Researcher: What is the target, and which part of it does the binder face?

Modeller: It is a prolamin-like domain-containing protein from the Cannabaceae, possibly just one domain of it. The site spans helices and adjoining loops, mixing hydrophobic side chains with lysines and other polar residues.

Researcher: Here is the target sequence: MEVFCLATRATAIMLMLQGVLVVTTSTAAPPPVSEFLHDCEVKIASCGKEIFLNIVKNATVTTACCHRLVFMGKPCHDGLVSHLVSLPSFKGNKAQLLAAAQRIWDYCASVPY

The starting binder is this 122-residue nanobody: QVQLVESGGGLVQAGGSLRLSCAASGSTSNLFAMGWYRQAPGKQRELVAVIIGEVLPSYADSVEGRSTISSDNAKNTVYLQLSSLKPEDTAVYYCNAVVFQDSDSIDVEEYWGQGTQVTVSS

A model of the two together, with the target as the first chain:
Amino acid sequence: MEVFCLATRATAIMLMLQGVLVVTTSTAAPPPVSEFLHDCEVKIASCGKEIFLNIVKNATVTTACCHRLVFMGKPCHDGLVSHLVSLPSFKGNKAQLLAAAQRIWDYCASVPY
Amino acid sequence: QVQLVESGGGLVQAGGSLRLSCAASGSTSNLFAMGWYRQAPGKQRELVAVIIGEVLPSYADSVEGRSTISSDNAKNTVYLQLSSLKPEDTAVYYCNAVVFQDSDSIDVEEYWGQGTQVTVSS
Repeated sequence: MEVFCLATRATAIMLMLQGVLVVTTSTAAPPPVSEFLHDCEVKIASCGKEIFLNIVKNATVTTACCHRLVFMGKPCHDGLVSHLVSLPSFKGNKAQLLAAAQRIWDYCASVPY
Repeated sequence: QVQLVESGGGLVQAGGSLRLSCAASGSTSNLFAMGWYRQAPGKQRELVAVIIGEVLPSYADSVEGRSTISSDNAKNTVYLQLSSLKPEDTAVYYCNAVVFQDSDSIDVEEYWGQGTQVTVSS
């Protein structure tokens, strides 16, 4: 049963035409992000939370995560931050977050490799 | 001001799967991110997964490829699906929430649940 129809064994065949796209929606899926930003998120992985907490709580950023940020690159950094402040759930001060994101980039770019 | 209630923990055999739930209540209008940490006996608490703004999931390397974090924003609930469970996944799993203190700053507060035990037997 191929086509991975395990969760849809009996009914999958009857719905192959249309509503089949809901085949896995037992929970709300995140809205799609652009493929570029998705690739950025993979590159930064769990270091993204560490960077964010530095921006909003002055938490320490490890040298390893600074290197990962710089490896991900400035276009990714700027894109992820811009997307983050544009989210409906973002309730903070946009200008302050953008400024803090620039400061952490500058700091991490100066860390010896 | 935000209360987090975890559920879904328990005993499971290695190779099995589990779904954890965390419901947030209280002053949730400035809720920005939710996630899961875990702490095994004698170890430091470590990040497992986080979802920011319901759209940006991120995972620790140790669970990448076998975990999925998702949210139901209508219920202020976040889920963590773990599969291919290993004895090393045995820990207390804590829900975490990040909330902006107000709309004129970027200062945040973190809230923690009481934890739910996950035990993976070999």

How should I read the results?

Modeller: All structures and binding effects here are computed, and none is measured. Numbering runs sequentially along each chain, without an antibody scheme. Each step is compared with the reference, the best design so far, which is initially your starting nanobody.

Researcher: Take Val108Tyr, in the binder's CDR3. The valine rests against the target's Val56 and Lys57.

Modeller: The variant is predicted to bind far more weakly. It has no reliable modelled placement, so its contacts are unknown. A large phenol ring may not fit where a compact valine sits.

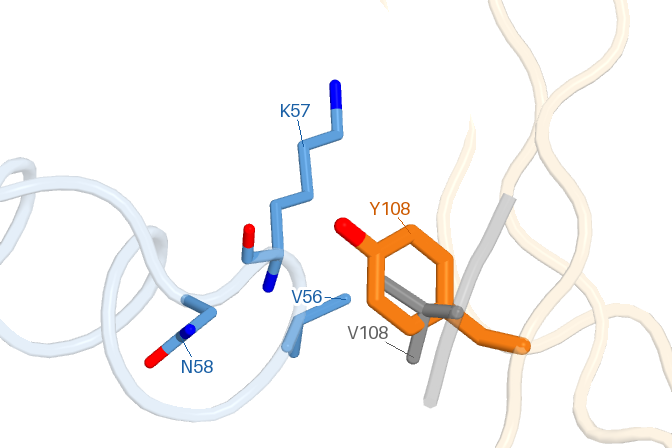
Val108Tyr beside target Val56, Lys57 and Asn58, with the old side chain gray, the new one orange and target residues blue. Here and below, any dashes link polar atoms that lie close in one sampled model; only those that persist from model to model count as bonds in the text.

Researcher: What about Leu56Pro + Tyr59Ala + Ser105Arg? In CDR2, Leu56 lies against the target's His83, and Tyr59 grazes its Ala45 and Ser46. In CDR3, Ser105 makes a backbone-to-backbone hydrogen bond with target Asn93.

Modeller: Predicted binding is much weaker, and the pose is uncertain. Proline could distort CDR2, or alanine could remove support from it, but no single mutation can be blamed.

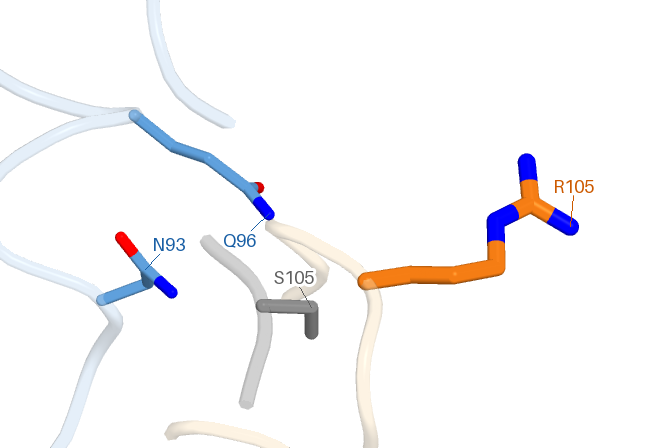
Ser105Arg near target Asn93 and Gln96, overlaid on the earlier design's pose.

Researcher: And Val50Tyr + Ser58Gln + Ser105Lys? In CDR2, Val50 brushes the target's Lys49, and Ser58 hydrogen-bonds to the backbone of its Ala45. Ser105 has that bond to Asn93.

Modeller: Predicted affinity is about the same, so the reference stays. Tyr50 lies along Lys49 and hydrogen-bonds to it, while Gln58 meets target Gly48 and bonds to the Lys49 backbone. Binder Ile52 also gains target Phe52. However, Lys105 only skims target Gln96, binder Phe100 loses target Gly92, and binder Ile106 loses target Ile55 and Asn93. The gains around CDR2 may be offset by the losses in CDR3.

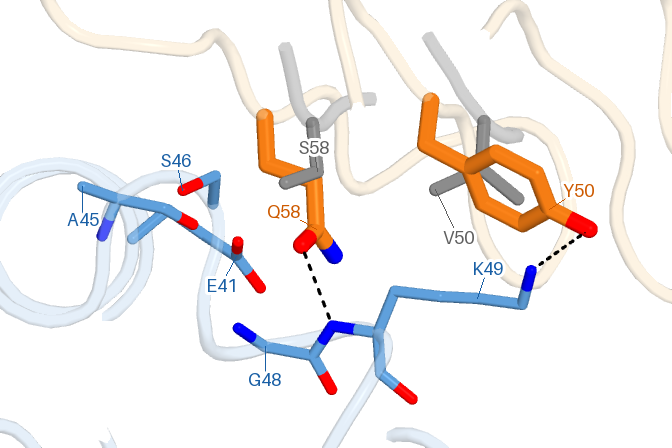
Ser58Gln and Val50Tyr with target Glu41, Ala45, Ser46, Gly48 and Lys49.

Researcher: Consider Thr28Val + Ser103Pro + Val108Leu. Thr28 in CDR1 has no lasting target contact, Ser103 in CDR3 skims the target's Lys91, Gly92 and Asn93, and Val108 meets its Val56 and Lys57.

Modeller: The set is computed to be highly unfavorable, with no dependable pose. Leucine might crowd position 108, as tyrosine may have, but proline could equally reshape the loop.

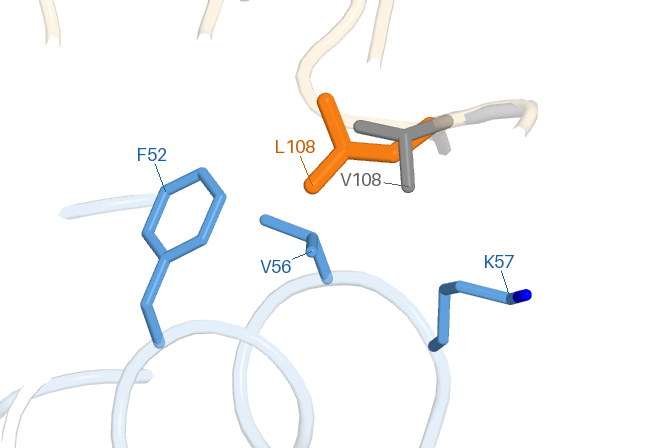
Val108Leu near target Phe52, Val56 and Lys57, overlaid on the earlier design's pose.

Researcher: What does Ser103Ala do alone, given the serine's light contact with that target loop?

Modeller: It is predicted to impair binding, and the pose is unresolved. Such faint contacts don't explain the loss. The hydroxyl may help hold CDR3 in shape.

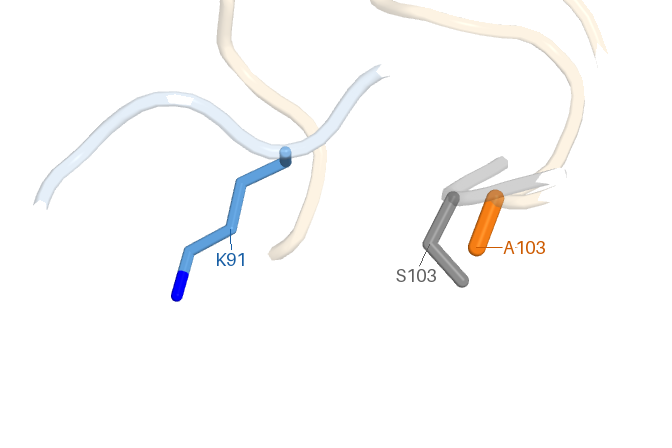
Ser103Ala beside target Lys91.

Researcher: Now Tyr59Trp + Phe100Ser + Ser103Ala. Tyr59 and Ser103 touch the target only lightly, while Phe100 in CDR3 lies against its Phe90, Lys91 and Gly92.

Modeller: Predicted affinity is lower, without a trustworthy pose. Serine cannot cover the loop as an aromatic ring does, but Ser103Ala is already computed to be unfavorable alone, so the cost of losing Phe100 is unclear.

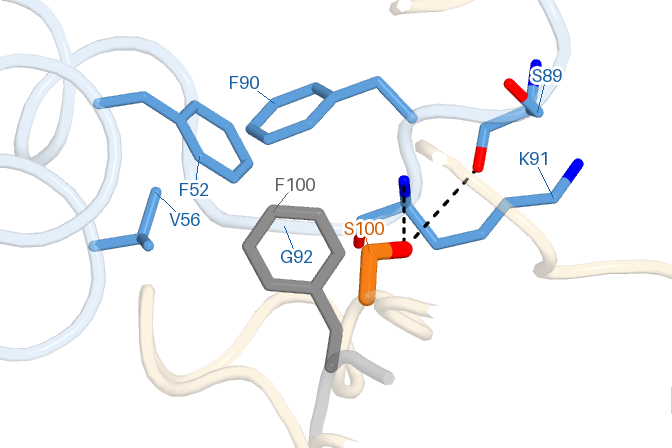
Phe100Ser with target Phe52, Val56, Ser89, Phe90, Lys91 and Gly92.

Researcher: How does Gly53Ile fare? This CDR2 glycine just reaches the target's Leu87 and Ser89.

Modeller: The nanobody is predicted to bind more weakly and cannot be placed reliably. There may be little room for a side chain, or the turn may need backbone angles that glycine adopts most easily.

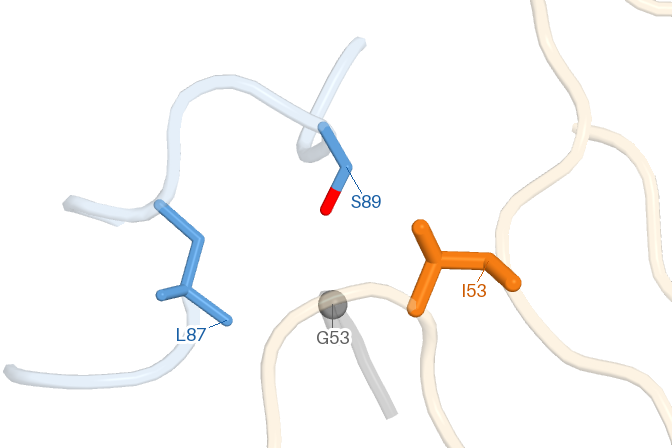
Gly53Ile beside target Leu87 and Ser89.

Researcher: And Asp107Phe, in CDR3, where the aspartate makes glancing contact with the target's Val56?

Modeller: Predicted binding is weaker, with the pose in doubt. A nearby valine might seem to invite a hydrophobic partner, but this position may be largely exposed and better suited to a small polar residue.

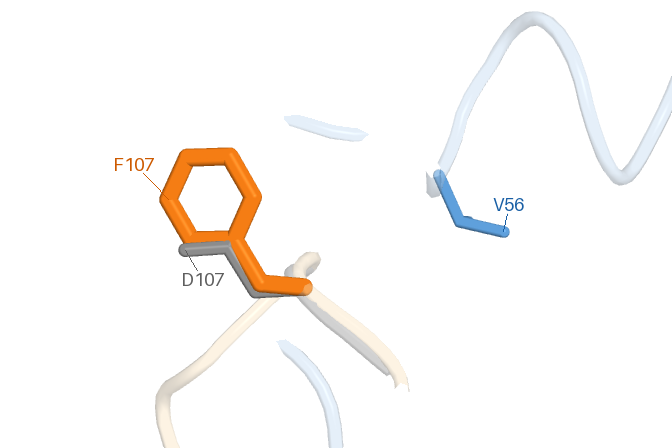
Asp107Phe near target Val56, overlaid on the earlier design's pose.

Researcher: Take Phe32Leu, in CDR1. The ring nestles among the target's Phe52, Leu84, Ser89 and Phe90.

Modeller: That is predicted to impair binding severely, and no convincing pose emerges. Leucine is hydrophobic too, but it probably cannot fill this patch or meet the target's two phenylalanines as a broad, flat ring does.

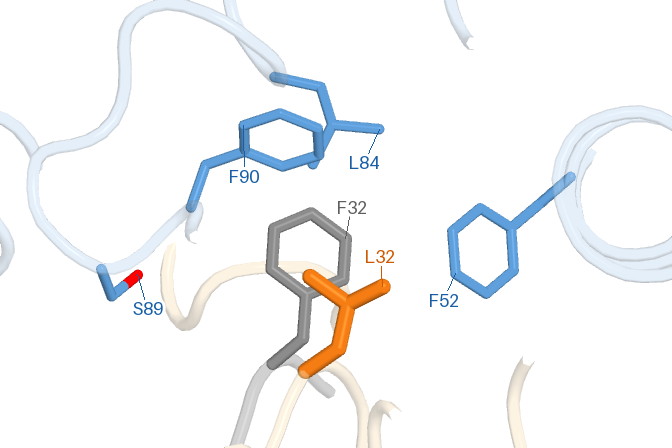
Phe32Leu among target Phe52, Leu84, Ser89 and Phe90.

Researcher: What of Asn30Trp, also in CDR1? The asparagine leans on the target's Lys91.

Modeller: Predicted affinity is far lower, and the placement is unreliable. Tryptophan can lie favorably along a lysine, but here its bulk may obstruct the approach to the target loop.

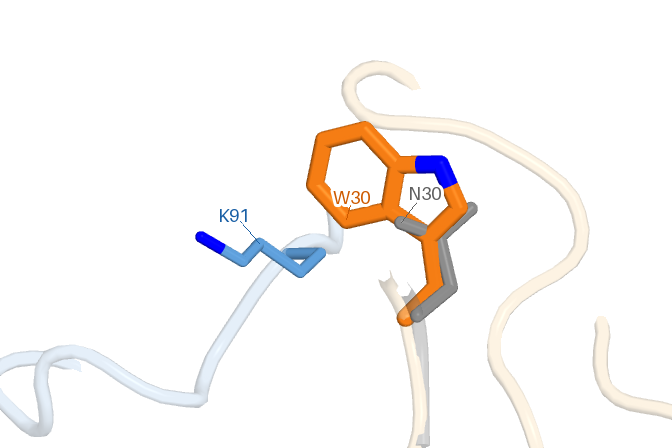
Asn30Trp near target Lys91, overlaid on the earlier design's pose.

Researcher: Suppose the glycine bordering target Leu87 and Ser89 changes by Gly53His.

Modeller: This is computed to be strongly unfavorable, again without a settled pose. A polar ring and a branched hydrocarbon both lower predicted affinity here, which suggests a constraint of space or backbone shape.

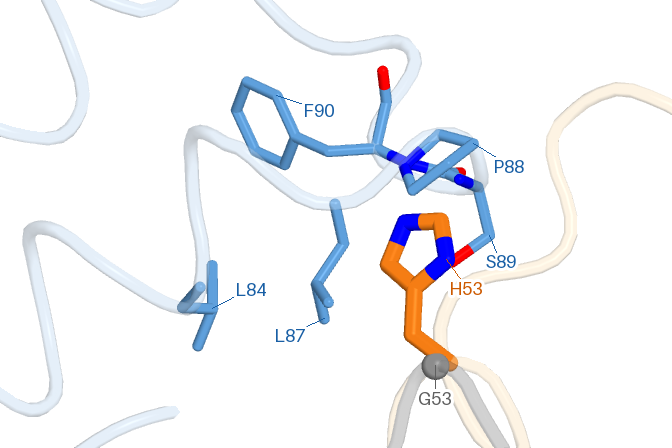
Gly53His near target Leu84, Leu87, Pro88, Ser89 and Phe90, overlaid on the earlier design's pose.

Researcher: What about Ile106Met? This CDR3 isoleucine sits among the target's Ile55, Val56, Asn93, Gln96 and Leu97.

Modeller: Predicted binding is much weaker, and the new contacts can't be trusted. The pocket probably selects for shape as well as hydrophobicity, and methionine is longer, unbranched and more flexible.

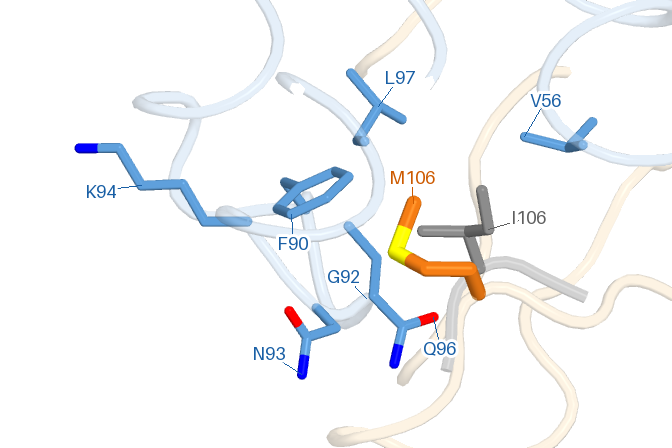
Ile106Met near target Val56, Asn93, Gln96 and Leu97, overlaid on the earlier design's pose.

Researcher: And Asp107Asn, at the aspartate that grazes target Val56?

Modeller: The variant is predicted to bind more tightly and becomes the reference. Asn107 grazes Val56 just as before, so the contacts don't account for the gain. Unlike phenylalanine, asparagine stays small and polar, and removing the charge may suit the loop in this sequence.

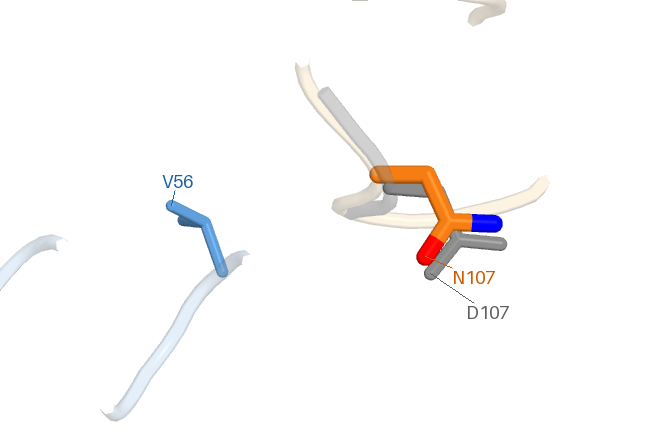
Asp107Asn beside target Val56.

Researcher: From there, consider Val98Glu + Ser103Asp + Asn107Asp. Val98 in CDR3 brushes the target's Lys49 and Phe52, Ser103 skims its Lys91 to Asn93, and Asn107 grazes its Val56.

Modeller: Together they are predicted to impair binding greatly, leaving no credible pose. Nearby target lysines evidently don't guarantee a benefit from acids. Glu98 might bury a charge beside target Phe52, but the set also replaces Ser103 and undoes the previous gain, so the causes can't be separated.

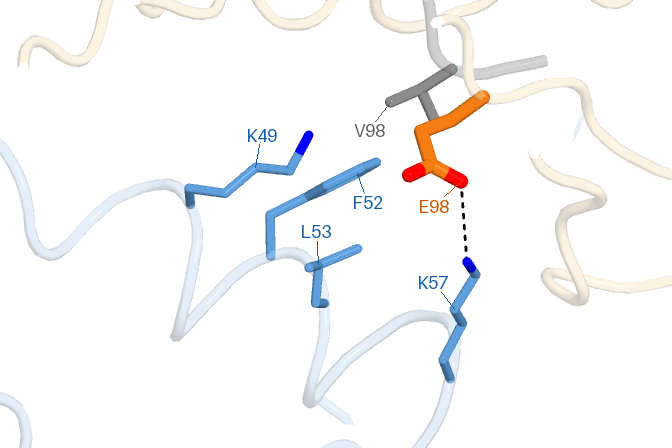
Val98Glu with target Lys49, Phe52, Leu53 and Lys57.

Researcher: What happens with Ser29Asn, in CDR1? The serine only just reaches the target's Lys91.

Modeller: Predicted binding is essentially unchanged, and the mutation is not kept. Asn29 has the same marginal contact, as might be expected for a polar swap at the rim.

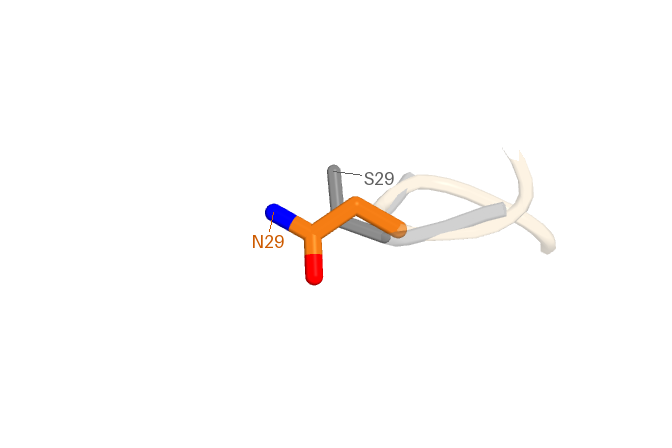
Ser29Asn, with no target residue close enough to be drawn.

Researcher: And Ile106Val? In the current reference, the isoleucine contacts the target's Ile55, Val56, Gln96 and Leu97.

Modeller: Predicted affinity falls far lower, with no firm pose. Valine keeps the branching but is a carbon shorter and may leave a gap. Taken with methionine, this suggests the pocket needs both isoleucine's reach and its shape.

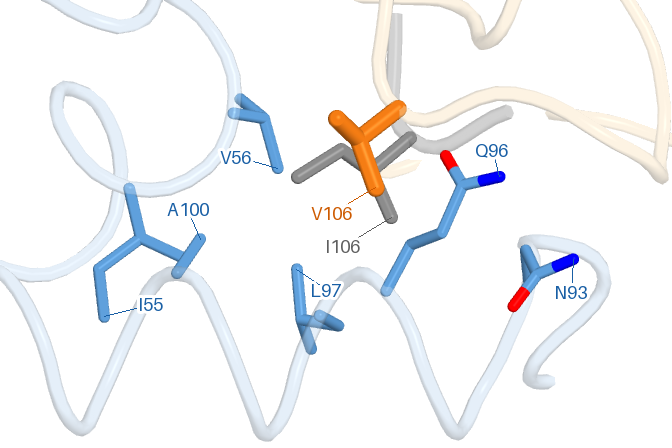
Ile106Val among target Ile55, Val56, Asn93, Gln96, Leu97 and Ala100.

Researcher: Take Val55Leu, in the binder's CDR2, where the valine rests on the target's Leu87.

Modeller: It is predicted to improve binding, so it joins Asn107 in the new reference. Leu55 keeps Leu87 and reaches target His83, which binder Leu56 gives up. Binder Phe32 and Glu54 also gain Leu87, and binder Ile52 gains target Phe52. The longer side chain probably helps CDR1 and CDR2 close around this hydrophobic surface.

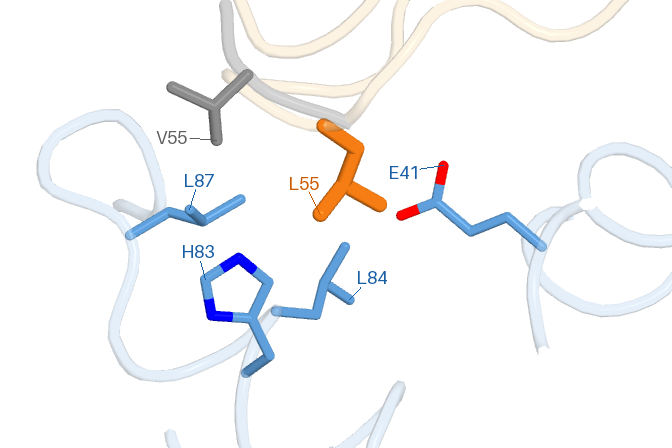
Val55Leu with target Glu41, His83, Leu84 and Leu87.

Researcher: How about Asp102His, in CDR3? The aspartate lightly touches the target's Lys91 and Gly92.

Modeller: The variant is predicted to bind much more weakly. His102 still grazes Lys91, but binder Asn30 loses its hold on that lysine, and binder Phe32 and Glu54 lose target Leu87. The acid may help position the loops through attraction to Lys91, although no salt bridge is seen.

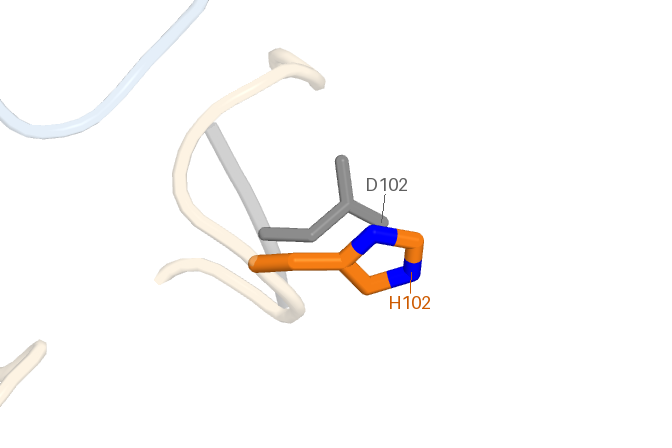
Asp102His, with no target residue near enough to be drawn.

Researcher: Consider Ser29Asn + Asn30Gly + Asn107Asp. Ser29 brushes the target's Lys91, Asn30 leans on it, and Asn107 grazes target Val56.

Modeller: Predicted binding is stronger, and this becomes the reference. Asn29 and Gly30 touch Lys91 only lightly, and Asp107 still grazes Val56. Binder Phe100 gains target Phe52 and Ile106 regains target Asn93, while binder Ile52 loses Phe52 and Leu55 loses target His83. Glycine may give CDR3 room to settle, consistent with tryptophan's predicted penalty at position 30. Still, Asn30Gly is never tested alone, and the other two mutations may act differently in this combination.

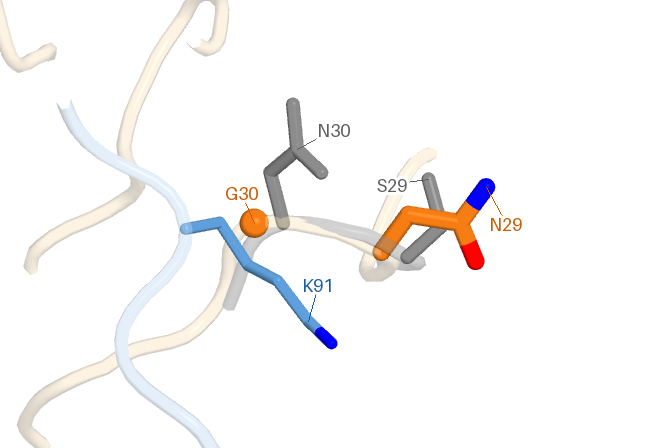
Asn30Gly and Ser29Asn near target Lys91.

Researcher: Which design is best overall?

Modeller: That one, which is predicted to bind far more tightly than the start. It carries Ser29Asn + Asn30Gly + Val55Leu, with position 107 back to aspartate, and its interface is modelled with confidence.

Its sequence is: QVQLVESGGGLVQAGGSLRLSCAASGSTNGLFAMGWYRQAPGKQRELVAVIIGELLPSYADSVEGRSTISSDNAKNTVYLQLSSLKPEDTAVYYCNAVVFQDSDSIDVEEYWGQGTQVTVSS

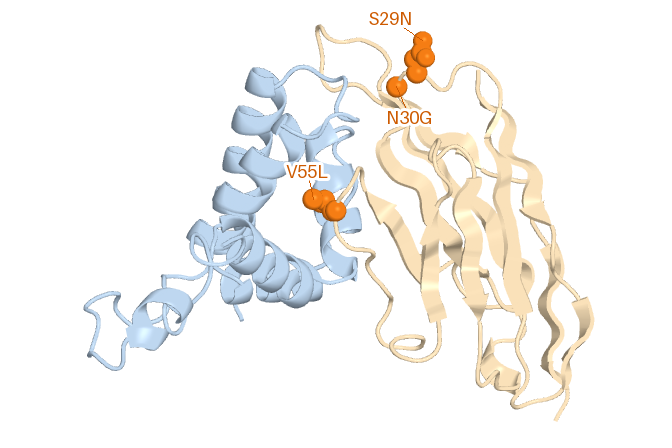
The whole final complex, with the target pale blue, the binder pale orange and side chains that differ from the start as orange spheres.

Researcher: So what does this target want from a binder?

Modeller: The predictions favor closely fitted hydrophobic anchors. These are an aromatic Phe32 against the target's Phe52, Leu84, Leu87 and Phe90, isoleucine at 106 between its Ile55, Val56 and Leu97, and a compact Val108 against its Val56 and Lys57. Leucine is preferred over valine at binder position 55, where the final model has it meeting target Glu41, Leu84 and Leu87. Binder Phe100 covers target Phe52 and the loop from Phe90 to Gly92, though its contribution is not isolated.

Polar contacts surround that core in the final model. Binder Tyr37 and Asn96 hydrogen-bond to target Lys49, and binder Glu110 forms a salt bridge with target Lys57. Binder Glu54 bonds to target Ser89, and Ser58 to the backbone of target Ala45. The backbones of binder Leu56, Asp104 and Ser105 bond to target Glu41, Gln96 and Asn93, respectively.

At the binder's edges, the predictions favor keeping Gly53, Asp102 and Ser103, with a small polar residue at 107. They argue against bulky rings at 30, 53, 107 and 108, and against even conservative swaps at 32 and 106.